The target is a nucleotidyltransferase family protein from Bacteroidota.

Target sequence: MTDRKKQLISYLENCPQIIDTLKICNDYGLPEYYLAGGAVTQLLWNNILGRPNLENVKDFDIVYYCDTEDSLVEKSHQRNIEKIAAHTFKLDITNQAYVYQWYPKKFGSVIEKFSTTRQGIETWLSAFAIGVRMESDKLEIFAPYGLDDAFDMIVRPNRLTMTKNNYVIMTKSFKSRWHNINILPWD

Starting binder sequence: METPEQKLRRAMRELRRRHEEGGPNALTQDDFADGIVAAIYALAKRAGANREQLRRLFQIGREFLAQ

Here is the predicted structure of the unmutated complex.
């Protein structure tokens, strides 16, 4: 597709920890899974800046969708997959079917019940709404708002799903680790 | 010829045997339960299970753990 999509795929293919994680999630059978958000964009920023792939990356976010399992089963998935992984990065595995139940208590805003993993990703900041999965040994990228904010190192607020306080906290954390990013003001 | 439900029951019996055998390599109760969850997903993926079939596999797993 685009040069930016091809470039992101190239960066991902050169990160063994991400590739290993995708293969494990696929073989394990997580329905509608994506490795998404922070680690994908942070890998991209590190490559743009000429840094090691996973410098200052803390964890891998994995999202999936299953409304037929008990909501507590996601912890079992996390334990099972972490035991297989060849790396020590924390895997934060979240079933998008149940986000609406806990999101208001944790983040102070209401979010609608999702019916797909992609709907969960669609609620994130545009710079981080990027998911990757492996299908038939090929990487598939889901980026509902495109790749330009991530490649341009711009973090833009999402006032529909986030509070000002949460935006400020999250972006301060990112800025402290990637000083070159341009944090657009909430206002 | 084994159905996904029959395959799950066979896998769960092996997991229970490993849980009950004792010694340093015996599965903990949590490892036993986590193993059942992993088996359900592997069998569901292999079988192309729909929602009702997946729900049924989870019900079988829950009933087995209650024994």
């Amino acid at each position: 597709m685009t040069d930016r999509k091809k470039q992101l795929i190239s960066y991902l293919e050169n990160c063994p920890q991400i590739i290993d994680t995708l293969k494990i999630c696929n073989d394990y059978g997580l329905p509608e899974y994506y490795l998404a958000g922070g680690a994908v964009t942070q890998l991209l920023w590190n490559n743009i800046l000429g840094r090691p792939n996973l410098e200052n990356v803390k964890d891998f976010d994995i999202v999936y969708y299953c409304d037929t399992e008990d909501s507590l089963v996601e912890k079992s998935h996390q334990r099972n997959i972490e035991k297989i992984a060849a790396h020590t990065f924390k895997l934060d595995i979240t079933n998008q079917a149940y986000v609406y139940q806990w999101y208001p208590k944790k983040f102070g805003s209401v979010i609608e019940k999702f019916s797909t993993t992609r709907q969960g990703i669609e609620t994130w900041l545009s710079a981080f709404a990027i998911g990757v999965r492996m299908e038939s040994d090929k990487l598939e990228i889901f980026a509902p708002y495109g790749l330009d904010d991530a490649f341009d190192m711009i973090v833009r607020p999402n006032r529909l799903t986030m509070t000002k306080n949460n935006y400020v906290i999250m972006t301060k954390s990112f800025k402290s680790r990637w000083h070159n990013i341009n944090i657009l003001p909430w206002d | 010829m084994e159905t996904p439900e029959q395959k799950l029951r066979r896998a769960m019996r092996e997991l229970r045997r490993r849980h009950e055998e004792g010694g340093p390599n015996a599965l903990t109760q949590d490892d036993f339960a986590d193993g059942i969850v992993a088996a359900i997903y592997a069998l569901a993926k292999r079988a192309g299970a729909n929602r009702e079939q997946l729900r049924r596999l989870f019900q079988i797993g829950r009933e087995f753990l209650a024994q």

Every structure and every effect on binding described here is a computational prediction, and none has been measured.

The first mutant carries Ala38→Ser in the binder's second helix, and predicted binding is essentially unchanged. The alanine rests against the target's Tyr28, whereas the serine only grazes that ring and the target's Asn80. The binder's Lys45 also loses its contact with the target's Gly29. The site appears to tolerate another small side chain while offering the hydroxyl no useful partner. Alanine is retained.

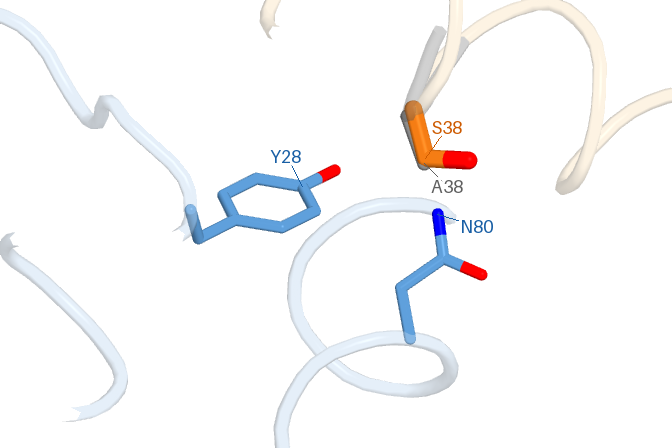
Ala38→Ser beside the target's Tyr28 and Asn80, with the old side chain in gray, the new one in orange and target residues in blue. Throughout, dashed lines are the polar contacts of just the one model drawn; the description keeps to bonds found in a majority of the models.

Arg51→His, in the third helix, is predicted to weaken binding relative to the starting design. The arginine forms a salt bridge with Asp67 in a loop of the target, and histidine trades this for packing against the neighboring Thr68. Being shorter and mostly uncharged at neutral pH, histidine is probably a poor partner for the carboxylate. Arg51 stays.

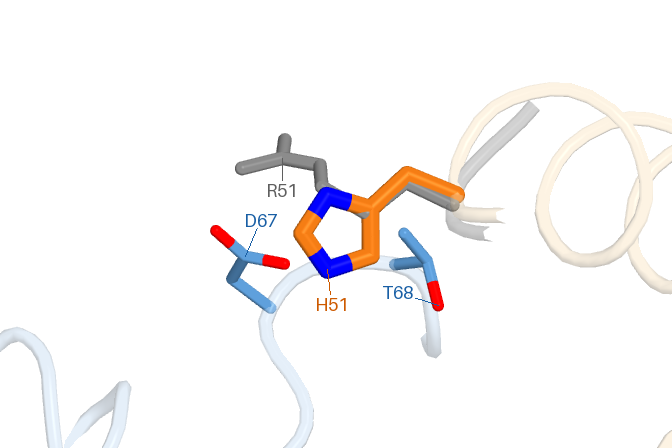
Arg51→His with the target's Asp67 and Thr68.

With Asp30→Gln in the second helix, the modelled interaction gets stronger. The aspartate has no lasting contact with the target, but glutamine both lies against the target's Arg79 and hydrogen-bonds to it. Charge alone would recommend aspartate near an arginine, so the gain may come from reach: an extra methylene can carry the amide to a partner that the shorter side chain misses. This mutant becomes the best design so far.

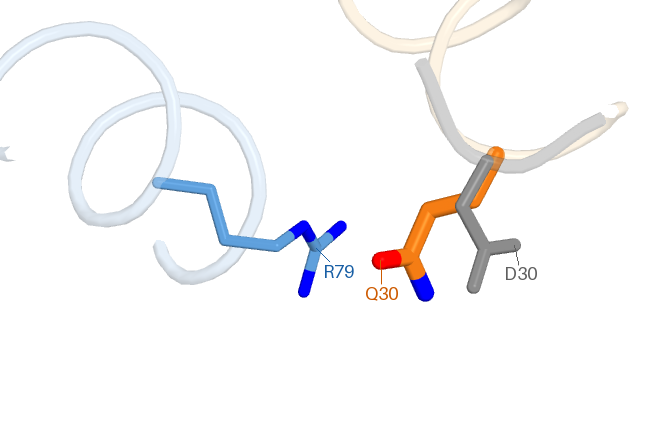
Asp30→Gln next to the target's Arg79.

Asp34→Glu, one turn farther along the same helix, is predicted to diminish binding sharply. The aspartate engages a helix of the target, packing against and hydrogen-bonding to Ser76, forming a salt bridge with Arg79 and making a backbone hydrogen bond with Asn80. With glutamate, the binder can no longer be placed reliably on the target. Since the charge is conserved, the likely fault is length, which would displace the carboxylate from a closely fitted network. The mutation is dropped.

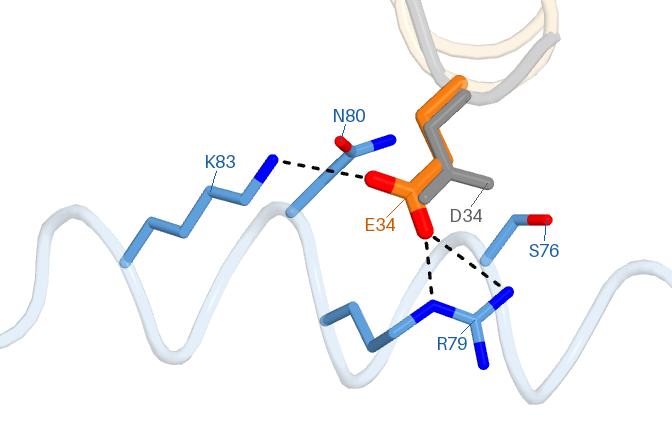
Asp34→Glu among the target's Ser76, Arg79, Asn80 and Lys83.

The mutation Ala33→Arg, also in the second helix, leaves predicted binding about where it was. Neither residue keeps up a contact with the target. Although it adjoins the binder's Asp34, this position seems to lie outside the binding face, where even a long, charged side chain matters little. The best design so far keeps its alanine.

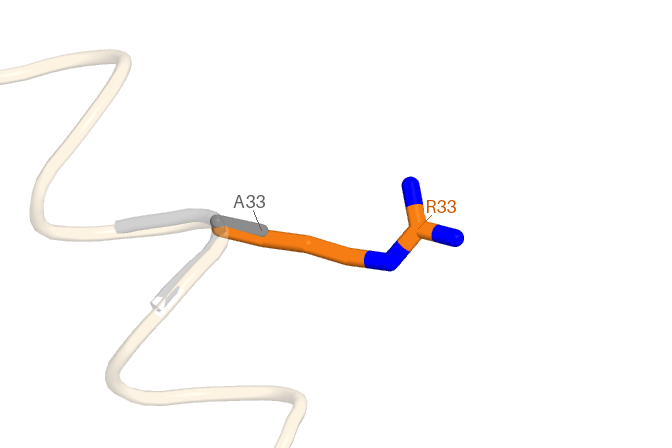
Ala33→Arg, with no target residue near enough to be drawn.

For Tyr41→Lys, in the second helix, the predicted effect is strongly negative. The tyrosine nestles against the target's Tyr28, Leu30, Pro31 and His77, and it hydrogen-bonds to Glu69 and His77. The lysine mutant has no dependable bound arrangement from which to read new contacts. Lysine could in principle pair with the glutamate, but a flexible, charged chain presumably cannot replace a broad ring with a rigidly positioned hydroxyl. Tyr41 is kept.

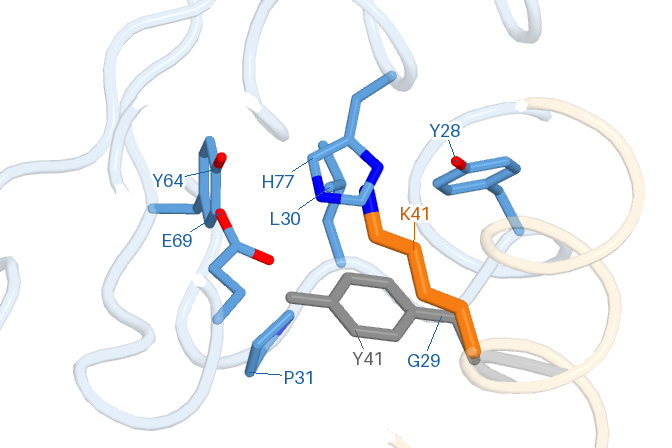
Tyr41→Lys laid onto the earlier design's pose, among target residues including Tyr28, Pro31, Glu69 and His77.

Predicted binding is reduced by Arg51→Tyr in the third helix. Like histidine, tyrosine leans on the target's Thr68 and gives up the salt bridge to Asp67. Two different rings thus give the same result, which suggests that packing on this loop does not repay the loss of the charge pair. Arginine again remains.

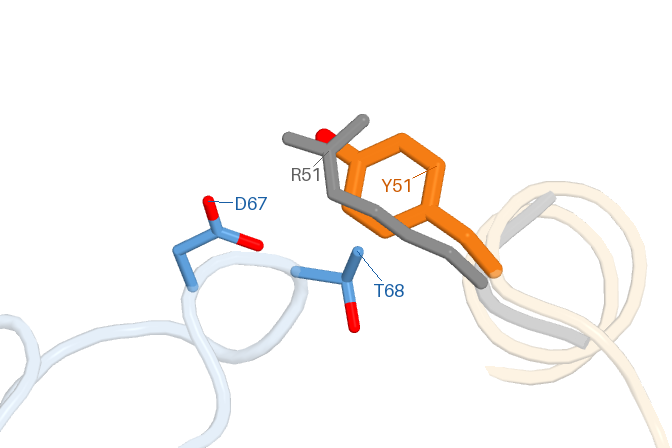
Arg51→Tyr beside the target's Asp67 and Thr68.

When the second helix carries Asp34→His, the modelled interaction gets much weaker. The aspartate's links to the target's Ser76, Arg79 and Asn80 give way to a complex too uncertain to interpret. Histidine removes the negative charge and adds a ring, probably too much bulk for a site that does not accommodate glutamate. The best design so far is unaltered.

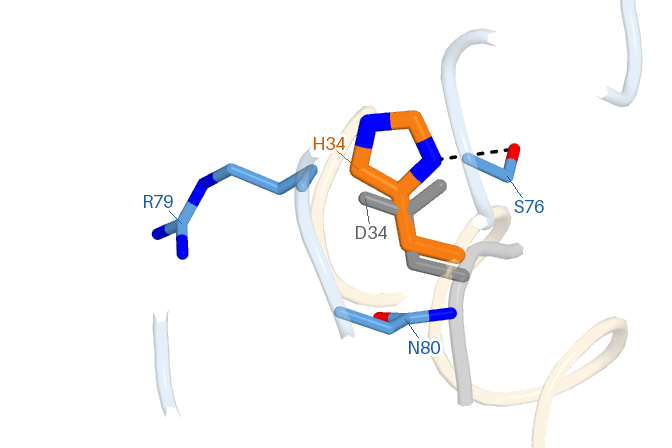
Asp34→His with the target's Ser76, Arg79 and Asn80.

Ala39→Val, in the second helix, is predicted to boost binding. Neither side chain holds a contact with the target, yet contacts appear elsewhere. The binder's Tyr41 now also packs against the target's Gly29, its Lys45 hydrogen-bonds to the backbone of the target's Asn26, and its Arg51 settles against the target's Thr68. The larger side chain may adjust the binder's internal packing and so change how its helices meet the target. Val39 is carried forward along with Gln30.

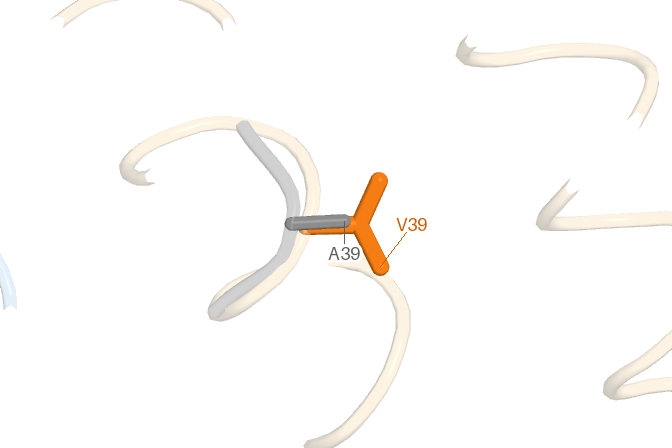
Ala39→Val, with no target residue close enough to show.

The predicted effect of Asp34→Pro, within the second helix, is large and negative. No trustworthy placement of the binder emerges. Proline cannot reproduce the aspartate's hydrogen bond to the target's Ser76 or its salt bridge with Arg79. It also lacks a backbone amide hydrogen and tends to bend helices, so it may disturb the segment that bears most of the binder's contacts. Aspartate stays in place.

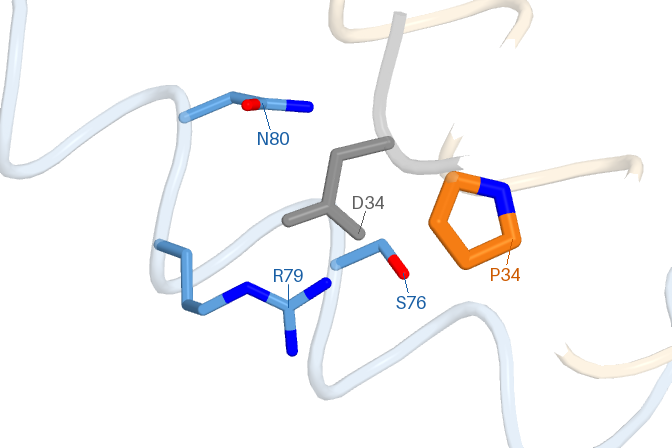
Asp34→Pro near the target's Ser76, Arg79 and Asn80.

Tyr41→Arg, in the same helix, is predicted to weaken binding severely. In the best design so far, the tyrosine lies along the target's stretch from Tyr28 to Pro31 and against His77, with hydrogen bonds to Glu69 and His77. Arginine, like lysine, leaves the binding geometry unresolved. Its flat guanidinium group and hydrogen-bond donors are apparently no substitute for a neutral aromatic ring, and the mutation is discarded.

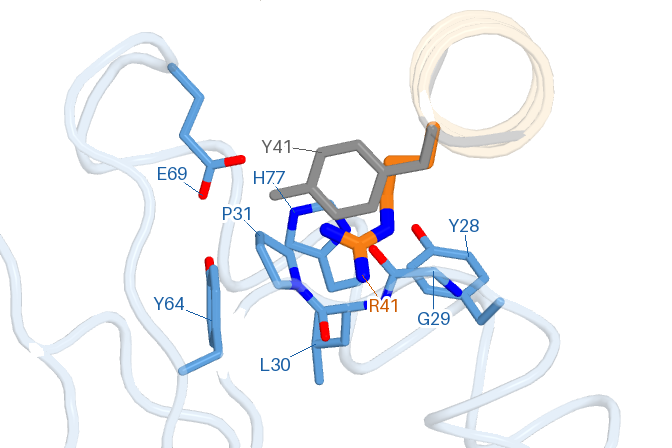
Tyr41→Arg superimposed on the earlier design's pose, with target residues including Tyr28, Gly29, Pro31, Glu69 and His77.

With Gln30→Tyr in the second helix, predicted binding is greatly reduced. Tyrosine still packs against the target's Arg79, but the glutamine's hydrogen bond is gone. Aromatic rings often stack well on arginine, yet here both tyrosine and the original aspartate lack that bond and fare worse than glutamine. The bond therefore seems important, though its loss may not explain the whole of so large a drop. Gln30 is retained.

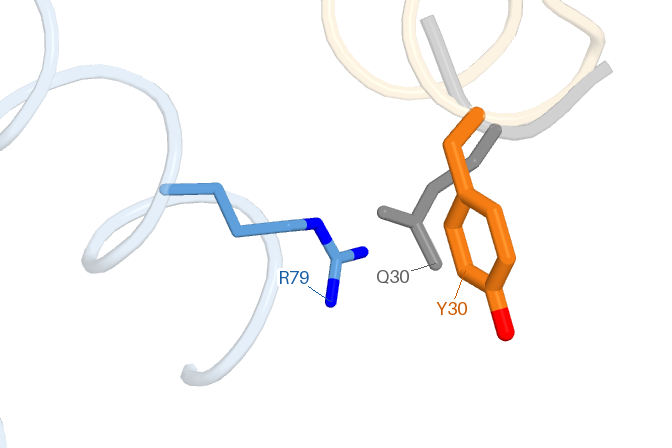
Gln30→Tyr alongside the target's Arg79.

Asp34→Ser, in the second helix, is predicted to diminish binding. Serine preserves the packing against the target's Ser76 and the backbone hydrogen bond with Asn80, and it gains a further hydrogen bond to Asn80. It loses the hydrogen bond to Ser76 and the salt bridge with the target's Arg79, which now pairs with the binder's Asp31. The penalty is milder than for glutamate, histidine or proline, suggesting that a short polar residue fits here but needs aspartate's charge to contribute fully. The design keeps Asp34.

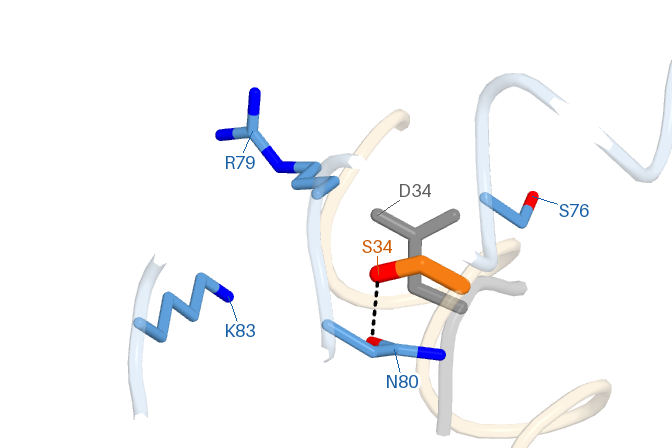
Asp34→Ser with the target's Ser76, Arg79, Asn80 and Lys83.

Gly48→Arg, in the loop between the binder's second and third helices, is predicted to strengthen binding. Neither glycine nor arginine makes a persistent contact with the target, so the contacts do not explain the gain. A less flexible loop or a more favorable overall charge is possible, but both are conjecture. Arg48 joins Gln30 and Val39 in the best design so far.

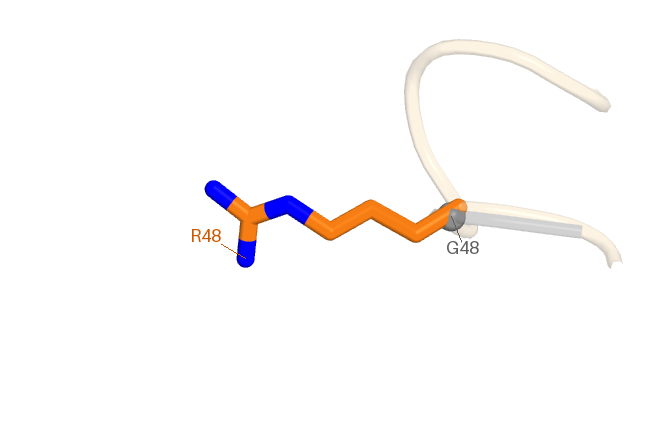
Gly48→Arg, with no target residue within drawing range.

The modelled interaction gets weaker with Ala38→Glu in the second helix. In the best design so far, the alanine only brushes the target's Tyr28 and Asn80, while glutamate presses against Tyr28. Closer contact need not be favorable, since a carboxylate that sheds water without finding a charged or hydrogen-bonding partner pays a cost. Taken with the tolerance of serine, this points to a preference for small, uncharged residues. Ala38 remains.

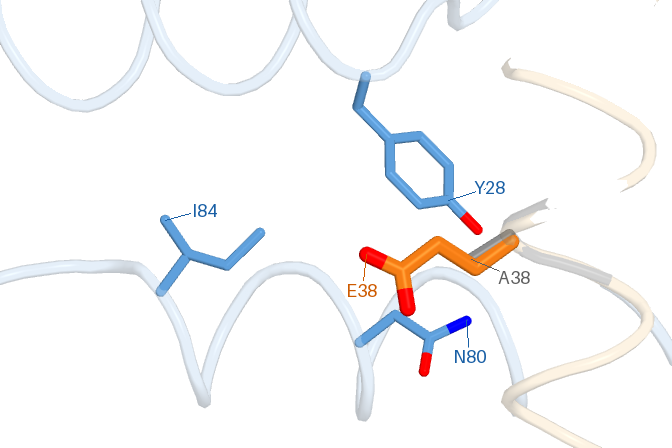
Ala38→Glu beside the target's Tyr28, Asn80 and Ile84.

For Phe58→Leu, in the third helix, predicted binding is improved. Phenylalanine touches the target's Glu69 and Val73, whereas leucine keeps only Glu69. The binder's Tyr41 also stops packing against the target's Tyr28, Gly29 and Leu30. In exchange, the backbones of the binder's Ala42 and the target's Tyr28 become hydrogen-bonded, and the binder's Lys45 adds packing and another hydrogen bond with the target's Asn26. The smaller side chain may let the binder settle into a position that favors these polar contacts. Leu58 is adopted.

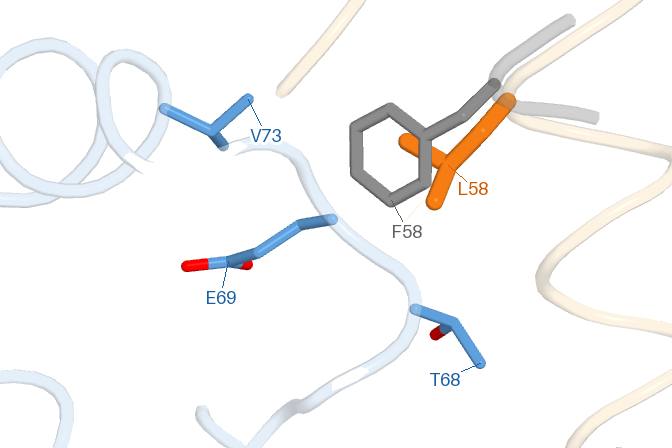
Phe58→Leu with the target's Thr68, Glu69 and Val73.

The best design overall is Asp30→Gln + Ala39→Val + Gly48→Arg + Phe58→Leu. Its predicted binding is far stronger than that of the starting design, and its interface is modelled with confidence.

Final binder sequence: METPEQKLRRAMRELRRRHEEGGPNALTQQDFADGIVAVIYALAKRARANREQLRRLLQIGREFLAQ

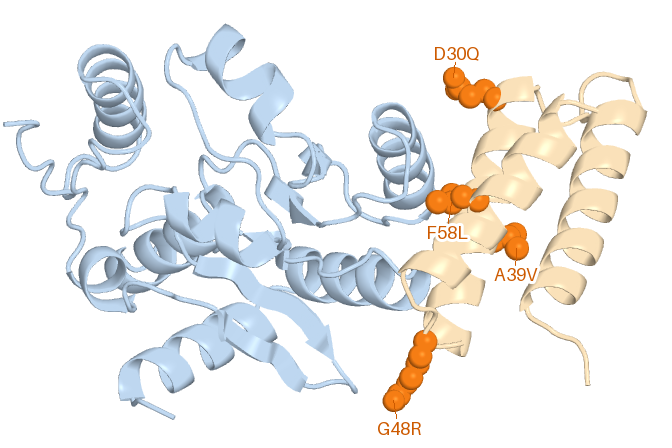
The whole final complex, with the target in pale blue, the binder in pale orange and the side chains that differ from the start as orange spheres.

Against this target, the predictions favor a binder anchored by Asp34 and Tyr41 on one face of its second helix. Position 34 calls for a short carboxylate to meet the target's Ser76, Arg79 and Asn80. Position 41 is best served by tyrosine, which in the final complex lies against the target's Pro31 and His77 and hydrogen-bonds to Glu69.

Around these anchors, the favored contacts are largely polar. The binder's Gln30 hydrogen-bonds to the target's Arg79, and its Arg51 pairs with the target's Asp67. Further modelled contacts, not probed by mutation, join the binder's Asp31, Val37, Ala42 and Lys45 to the target's Lys83, Ser76, Tyr28 and Asn26, respectively. Leucine is preferred to phenylalanine at binder position 58, and Val39 and Arg48 improve predicted binding without steadily touching the target.

The predictions disfavor a longer side chain or a proline at binder position 34, a flexible cation at 41, a tyrosine at 30, a glutamate at 38, and a ring in place of the charge at 51. At positions 30 and 51 in particular, they favor a side chain that reaches its polar partner and bonds to it over one that merely packs against the surface.